# Nanobody against a YafQ-family toxin: what each substitution did at the interface

The target here is a YafQ family toxin from a *Pseudomonas* type II toxin-antitoxin system, and the sequence may be only one domain of it. The binder is a nanobody, a single antibody domain that reaches its target mainly through three loops, CDR1 to CDR3. Both chains are numbered sequentially, so the positions will not match standard antibody numbering.

Target sequence: MAKKPPKQAQNESPDPKRAALPRRVDYTAEFGKSWERHNRAGRSDMKAMREVMTMIWMGQPLPPSYRDHELRGEWEGTRECHVGGDFLLIYQATEREVVFVDLGTHSELFR

Starting nanobody: QVQLQESGGGSVQAGGSLKLSCAASGRIFIINFMGWFRQAPGQDREFVATISRRGSTKYADSVKGRFTISRDNAKNTGYLQMNSLKPEDTAVYYCAAGYGRRSTSEDLYDYWGQGTQVTVSS

The predicted pose of the binder on its target:
């Protein structure tokens, strides 16, 4: 991976004025390869990708513009969101964990 | 980290049956798919079967109709029921697991077991 999200915030006792704890994070080998490819090419907005990943990792709801939704077929069990233009993020999440599965253009991910 | 441990391998005569198990342990996230691969001496590792978390399956043509992959999500365990075994099924069988899409390509599996030997004699 060219760059990973920061470590999770430290655990504290529940407090109604505090945000929920961040999810634990992992990445697939394919995500790493796709990250390197897009980062090296320089045509994709990797800052926006990191920002979306941070929202997901922190458990924040994604704004509607990201069109976050579940995938079907061979991708069942994962979600997709639109980072911008034809730049997509595929991930899996539970309340406590996130796995970043792949990223890329629609044609790269769904040929 | 996820660790995979295969069991159920052994020797059987042609026409016989074996059931392989693959137990996942360690830091278990959602294992989206599990698969079985095999490698005979002197050959490349080849795809056998895969199953998604929801139970969708795919098989290599050479085992279709004879092998059945299944999983118990509550136990984080996958299974490969092998019936009508032939000498050409002799191989080391590897369990694999991943978070991504279900695939026949070994490159898309994130975790692998150490393998279990299956020997089918004529």
């Amino acid at each position: 991976m060219a760059k990973k999200p920061p470590k999770q915030a430290q655990n504290e006792s529940p407090d109604p004025k505090r945000a929920a704890l961040p999810r634990r994070v992992d990445y697939t080998a394919e995500f790493g390869k796709s990250w390197e490819r897009h980062n090296r090419a320089g045509r994709s907005d990797m800052k926006a990708m990191r920002e979306v990943m941070t929202m997901i990792w922190m458990g924040q709801p994604l704004p509607p513009s990201y069109r976050d939704h579940e995938l079907r077929g061979e991708w069942e069990g994962t979600r997709e969101c639109h980072v911008g233009g034809d730049f997509l993020l595929i991930y899996q999440a539970t309340e406590r964990e996130v796995v970043f599965v792949d990223l890329g253009t629609h044609s790269e991910l769904f040929r | 980290q996820v660790q995979l441990q295969e069991s159920g391998g052994g020797s059987v005569q042609a026409g016989g049956s074996l059931k392989l198990s693959c137990a996942a342990s360690g830091r278990i996230f959602i294992i989206n798919f599990m698969g079985w691969f095999r490698q005979a001496p002197g050959q490349d590792r080849e795809f056998v079967a895969t199953i998604s978390r929801r139970g969708s399956t795919k098989y290599a043509d050479s085992v279709k109709g004879r092998f059945t992959i299944s999983r118990d999500n509550a136990k984080n365990t996958g299974y490969l029921q092998m019936n009508s075994l032939k000498p050409e099924d002799t191989a080391v069988y590897y369990c694999a697991a991943g978070y991504g899409r279900r695939s026949t390509s070994e490159d898309l599996y994130d975790y692998w077991g150490q393998g279990t030997q299956v020997t089918v004699s004529s």

All structures and outcomes below were computed, not measured, so experiments could tell a different story.

In the starting model, all three loops touched the target. In CDR1, F29 lay against target E97 and V99, I30 against Q92 and T94, and the N32 side chain hydrogen-bonded to the backbone of E76. In CDR2, R54 rested on E76. In CDR3, Y99 met T28 and V99, R101 covered W75, L108 sat on E30, D110 bonded to the backbone of A29, and Y111 bonded to D26. One awkward spot was R27, close to the target's R24, which carries the same charge.

Each step made one substitution in the running best, which changed only when a variant improved on it.

## Step 1: R54H

R54H, in CDR2, left the modelled interface about level, so the starting design remained the running best. R54 had rested on target E76, and H54 did the same. Histidine is smaller and less reliably charged than arginine, so a full positive charge was probably not essential here.

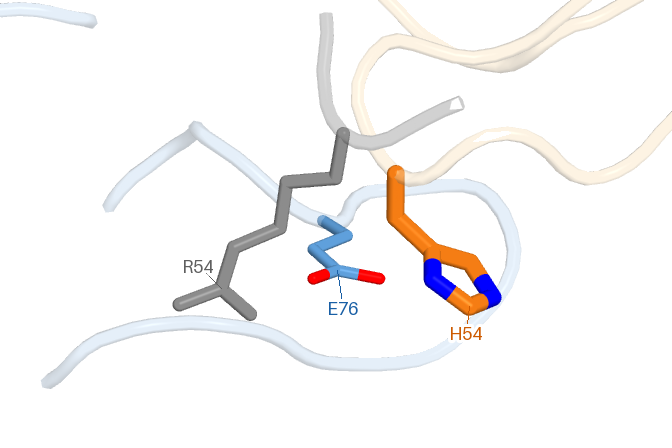
Close-up of R54H near target E76, with the old side chain in gray, the new one in orange and the target's residues in blue. Each close-up shows one of several predicted models, with close polar atoms joined by dashes; a bond that most other predictions lack is treated as absent in the text.

## Step 2: G100D

With G100D, in CDR3, the modelled interface deteriorated, and the running best stayed put. G100 had only grazed target V101, and D100 could not be placed reliably. Aspartate adds both bulk and negative charge where glycine has no side chain, and either may have been unwelcome.

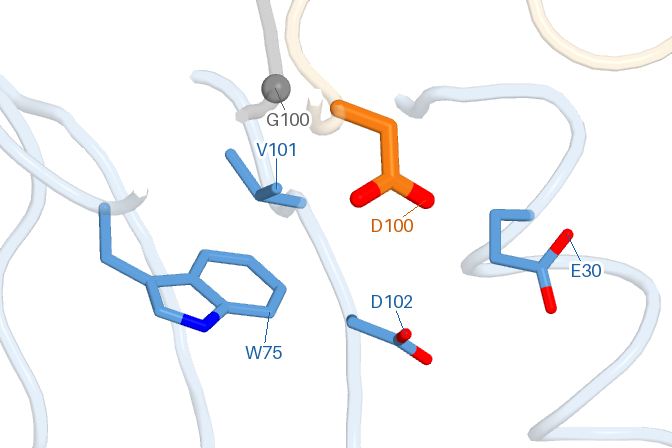
Close-up of G100D, with target residues E30, W75, V101 and D102.

## Step 3: I30L

I30L, in CDR1, made no real difference to the modelled interface and was not kept. I30 had lain against target Q92 and T94, whereas L30 was held by hydrogen bonds from its own backbone to Q92 and E97. Elsewhere, R54 gained a salt bridge with E70, while L108 lost its contact with E30 and D110 its packing on T28. These gains and losses may have roughly cancelled.

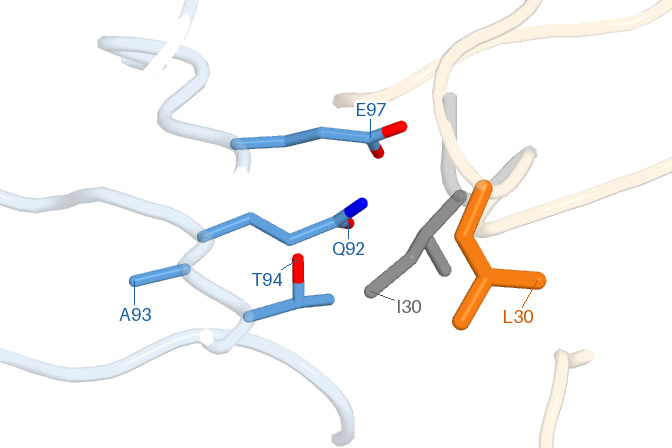
Close-up of I30L, with target residues Q92, A93, T94 and E97.

## Step 4: R53N

The modelled interface held steady with R53N, in CDR2, and the running best was unchanged. Both R53 and N53 only brushed target G77, though F29 lost its contact with V99. With so little touching at position 53 in this pose, there was probably little for the substitution to alter.

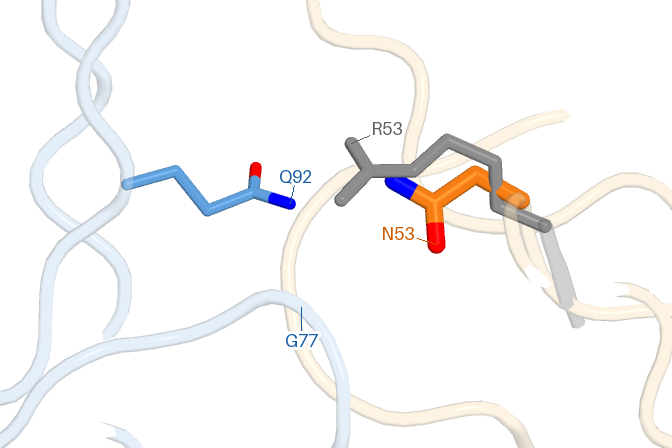
Close-up of R53N, with target residues G77 and Q92.

## Step 5: R53S

R53S also came out about even with the running best, which stayed as it was. The glancing touch on target G77 gave way to a serine whose placement was uncertain. As with asparagine, losing arginine's length and charge seemed to cost little in this background.

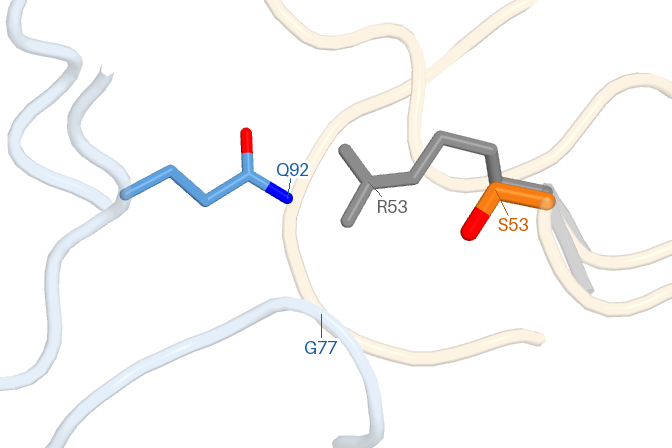
Close-up of R53S, with target residues G77 and Q92.

## Step 6: I30V

I30V brought a large improvement in the modelled interface and became the new running best. I30 had lain against target Q92 and T94; V30 moved onto E76 and G77, and its backbone hydrogen-bonded to Q92. Nearby, F29 reached A93, the N32 side chain bonded to the backbone of E74, and S52 bonded to E74, while R101 lost its contact with W75. Valine is slightly smaller than isoleucine or leucine, which may have let CDR1 settle differently.

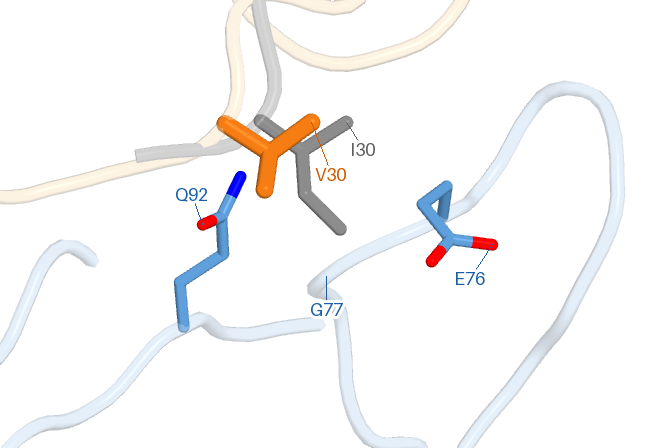
Close-up of I30V, the old binder laid onto the new pose, with target residues E76, G77 and Q92.

## Step 7: F29R

F29R made the modelled interface far worse, so the I30V design was retained. F29 had been buried against a broad patch of the target: Q92, A93, T94, E97, V98 and V99. R29 had no dependable position there. Arginine could in principle have paired with E97, but a charged chain is probably a poor replacement for an aromatic ring beside A93, V98 and V99.

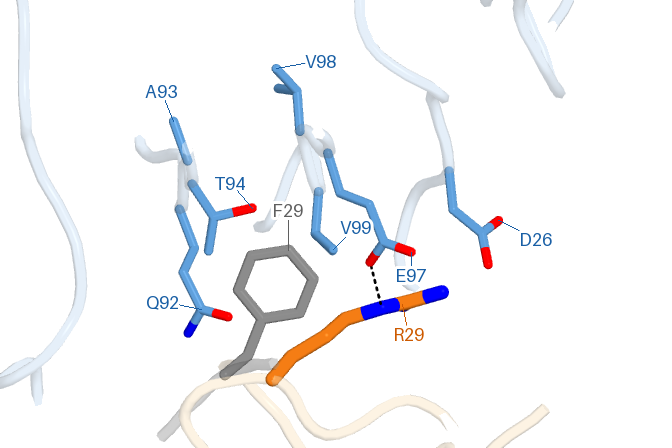
Close-up of F29R, with target residues D26, Q92, A93, T94, E97, V98 and V99.

## Step 8: F29V

A severe deterioration of the modelled interface followed F29V too, and the running best stood. The same patch, from target Q92 to V99, lost its phenylalanine, and V29 could not be placed with any certainty. Valine is greasy but much smaller, which suggests that hydrophobic character alone was not enough without the size of the ring.

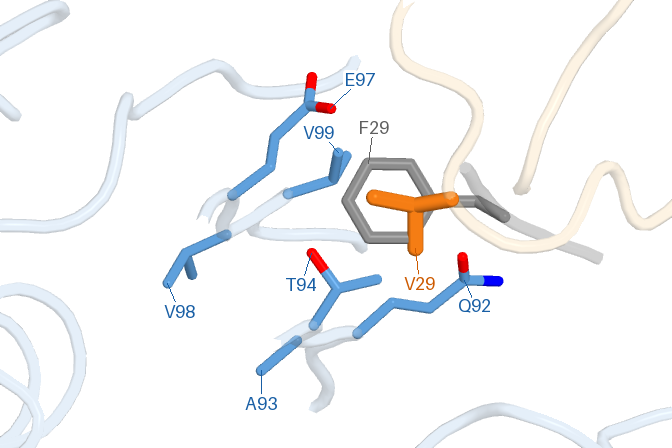
Close-up of F29V, with target residues Q92, A93, T94, E97, V98 and V99.

## Step 9: V30N

V30N sharply worsened the modelled interface and was dropped. V30 had rested on target E76 and G77 with a backbone hydrogen bond to Q92; N30 merely grazed G77 and Q92. F29 lost A93 and V98, and N32 lost the backbone of E74. New contacts from R54 to E76, R101 to W75 and Y111 to D26 did not make up for this. Asparagine is close to valine in size, so its polarity is the likelier problem.

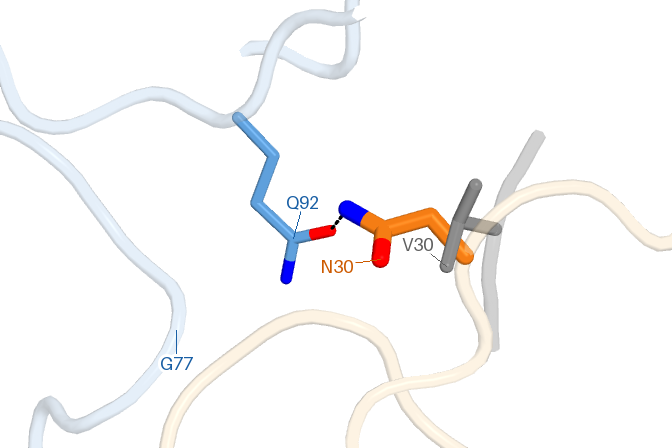
Close-up of V30N, the old binder laid onto the new pose, with target residues G77 and Q92.

## Step 10: K58E

K58E, at the edge of CDR2, improved the modelled interface and was carried forward with I30V. Neither K58 nor E58 had a steady contact with the target. The one change recorded elsewhere was I28 coming to rest on target T94. The contacts don't really explain this gain.

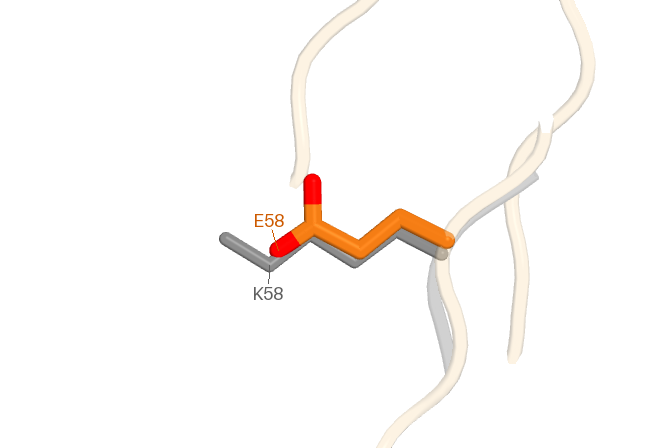
Close-up of K58E, where no target residue is close enough to be drawn.

## Step 11: L108M

L108M, in CDR3, set the modelled interface back severely, leaving the running best in place. L108 had lain against target A29, E30 and K33; M108 kept E30 and K33 but lost A29. In CDR1, I28 let go of T94, and N32 lost its bonds to Q92 and the backbone of E76. Methionine is also hydrophobic, but its longer, more flexible chain may have filled this spot less well.

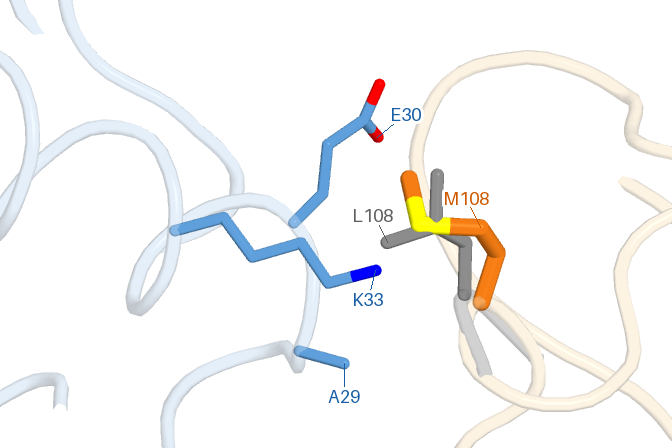
Close-up of L108M, with target residues A29, E30 and K33.

## Step 12: N32Q

N32Q led to a much poorer modelled interface and was not kept. The N32 side chain had bonded to target Q92 and to the backbones of E74 and E76. Q32 kept only the E76 bond and leaned on T78. V30 and R53 also lost contacts with E76, and R53 its backbone bond to E74. New salt bridges from R27 to E97 and R54 to E76, plus a Y111 bond to D26, did not compensate. Glutamine has the same polar group on a longer chain, so length was probably the trouble.

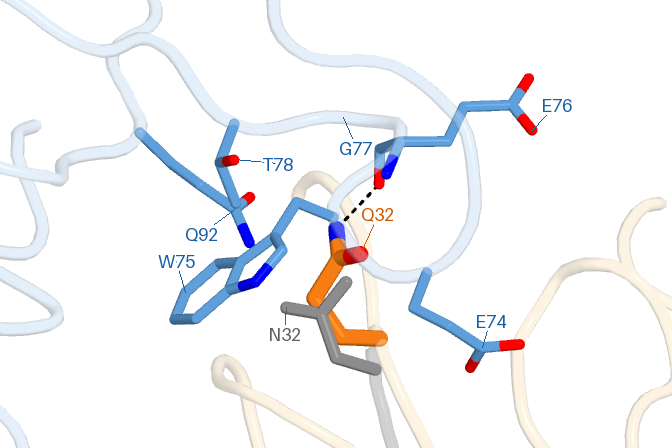
Close-up of N32Q, with target residues E74, W75, E76, G77, T78 and Q92.

## Step 13: I28R

I28R, in CDR1, was roughly neutral for the modelled interface, so the running best did not change. I28 had lain against target T94 and E97, while R28 just touched T94. R101 also lost its bond to the backbone of E108. The hydrophobic contact at position 28 was apparently not critical.

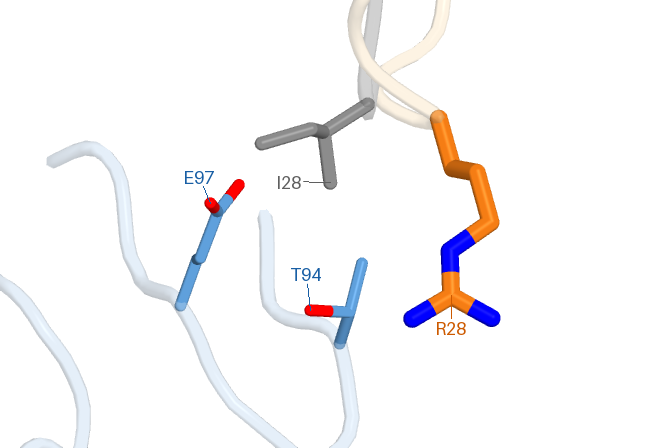
Close-up of I28R, with target residues T94 and E97.

## Step 14: G100Y

With G100Y, the modelled interface deteriorated dramatically, and the variant was set aside. G100 had lightly touched target W75 and V101, and Y100 found no settled place. Tyrosine is uncharged, so bulk may be a problem here in its own right.

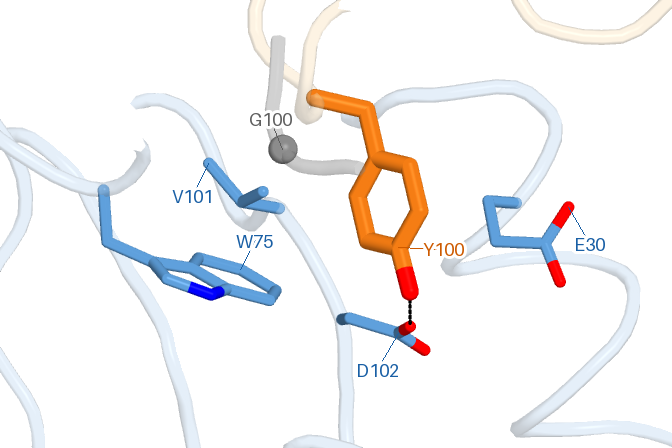
Close-up of G100Y, with target residues E30, W75, V101 and D102.

## Step 15: R53Y

R53Y improved the modelled interface and became the running best, joining I30V and K58E. In this background R53 had rested on target E76, formed a salt bridge with it, and bonded through its backbone to E74. Y53 gave up the salt bridge, kept the backbone bond, and lay against both E74 and E76. Its broad ring may have covered this stretch better than a flexible arginine.

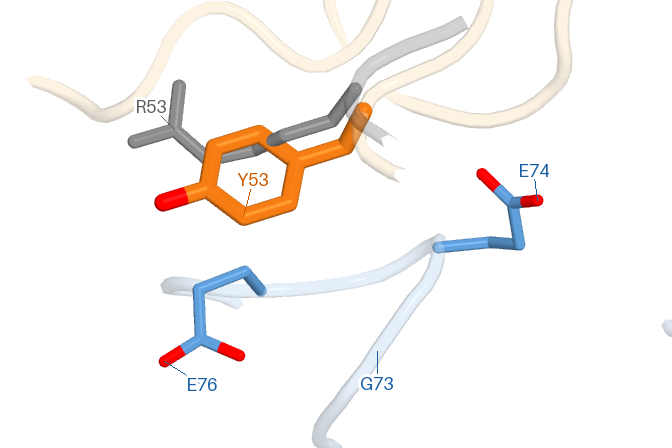
Close-up of R53Y, with target residues G73, E74 and E76.

## Step 16: Y53L

Y53L caused a heavy loss in the modelled interface, and Y53 stayed. Curiously, L53 kept the backbone bond to target E74 and still lay against E74 and E76. The one recorded loss was R101's bond to the backbone of E108. The listed contacts explain little of so large a drop, though leucine does lack tyrosine's aromatic ring and polar hydroxyl.

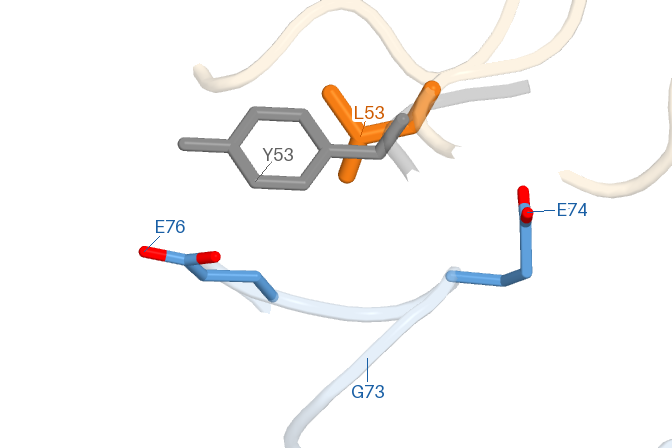
Close-up of Y53L, with target residues G73, E74 and E76.

## Step 17: G100D on the newer background

G100D, retried alongside I30V, K58E and R53Y, badly damaged the modelled interface and was rejected. G100 now grazed target E74, W75 and V101, and D100 again had no reliable position. Besides its bulk, aspartate would bring negative charge close to E74, which may have added repulsion.

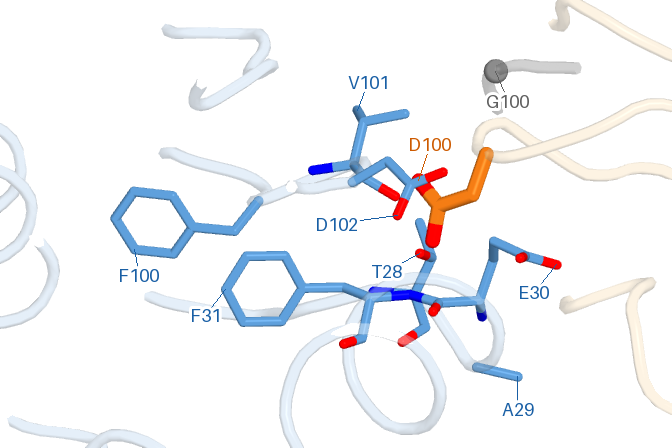
Close-up of G100D, the variant laid onto the earlier design's pose, with target residues T28, A29, E30, F31, F100, V101 and D102.

## Step 18: S52R

S52R, in CDR2, weakened the modelled interface greatly, and the running best was kept. S52 had hydrogen-bonded to target E74, whereas R52 lay against E74 without a recorded salt bridge. R101 also moved out of the neighbourhood of like-charged R111, which did not rescue the variant. Arginine was probably too large for a spot that suited a small polar residue.

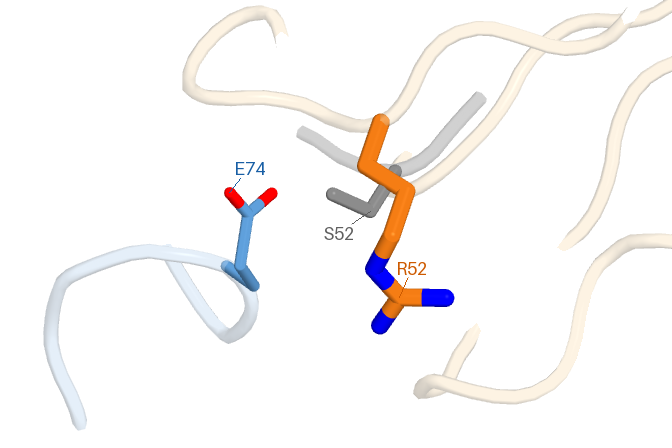
Close-up of S52R, with target residue E74.

## Step 19: V30R

V30R left the modelled interface far worse, so V30 was retained. V30 had touched target E76 and G77 and bonded through its backbone to Q92; R30 kept only G77. The whole pose shifted, Y53 lost its contacts with E74 and E76, and Y111 gained a bond to D26. A long, charged chain probably could not fit where compact valine had been.

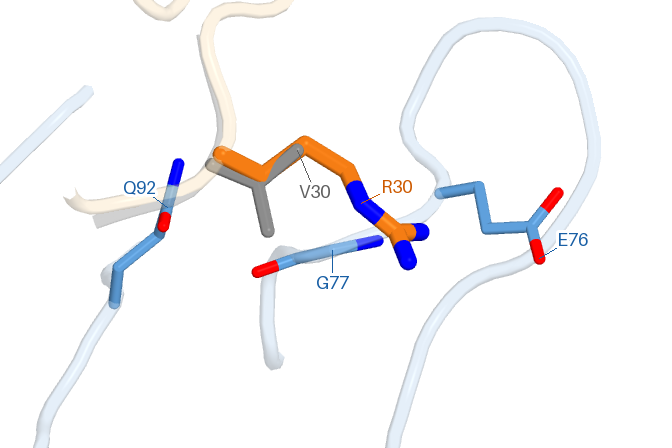
Close-up of V30R, the old binder laid onto the new pose, with target residues E76, G77 and Q92.

## The final design

The overall best was the starting nanobody with I30V, K58E and R53Y, and its modelled interface was far better than the original's.

Final sequence: QVQLQESGGGSVQAGGSLKLSCAASGRIFVINFMGWFRQAPGQDREFVATISYRGSTEYADSVKGRFTISRDNAKNTGYLQMNSLKPEDTAVYYCAAGYGRRSTSEDLYDYWGQGTQVTVSS

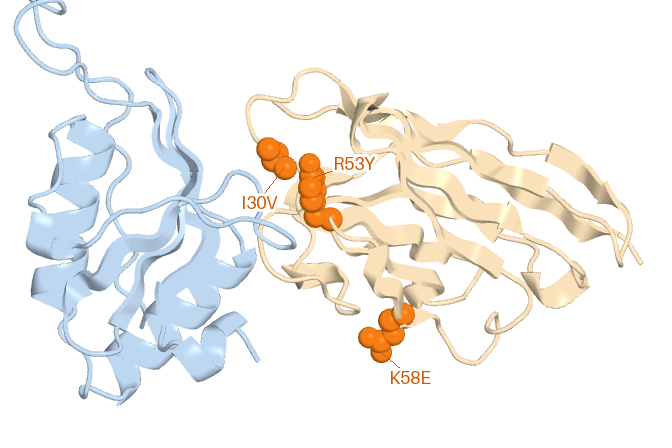
The whole final complex, with the target in pale blue, the binder in pale orange, and the side chains that differ from the start as orange spheres.

## What this target wants from a binder

The predictions favored a large aromatic residue at position 29, against the target patch running from Q92 to V99; neither arginine nor valine could stand in for phenylalanine. Next to it, position 30 favored a compact hydrophobic residue. Valine did best, isoleucine and leucine were about equal in the original background, and asparagine and arginine were poor.

Around the target's E74 to E76 loop, the predictions favored short polar side chains at 32 and 52, where asparagine and serine could hydrogen-bond, and tyrosine at 53. Asparagine and serine at 53 were tried only in the original pose, where that position hardly mattered. On the target's helix, leucine at 108 was preferred over methionine beside A29, E30 and K33.

Glycine at 100 is best left alone, since aspartate failed in two backgrounds and tyrosine in one. Positions 28 and 54 looked more tolerant, each on the evidence of a single substitution. K58E helped in the model for reasons the contacts don't show, so it is the hardest lesson to carry over to another binder.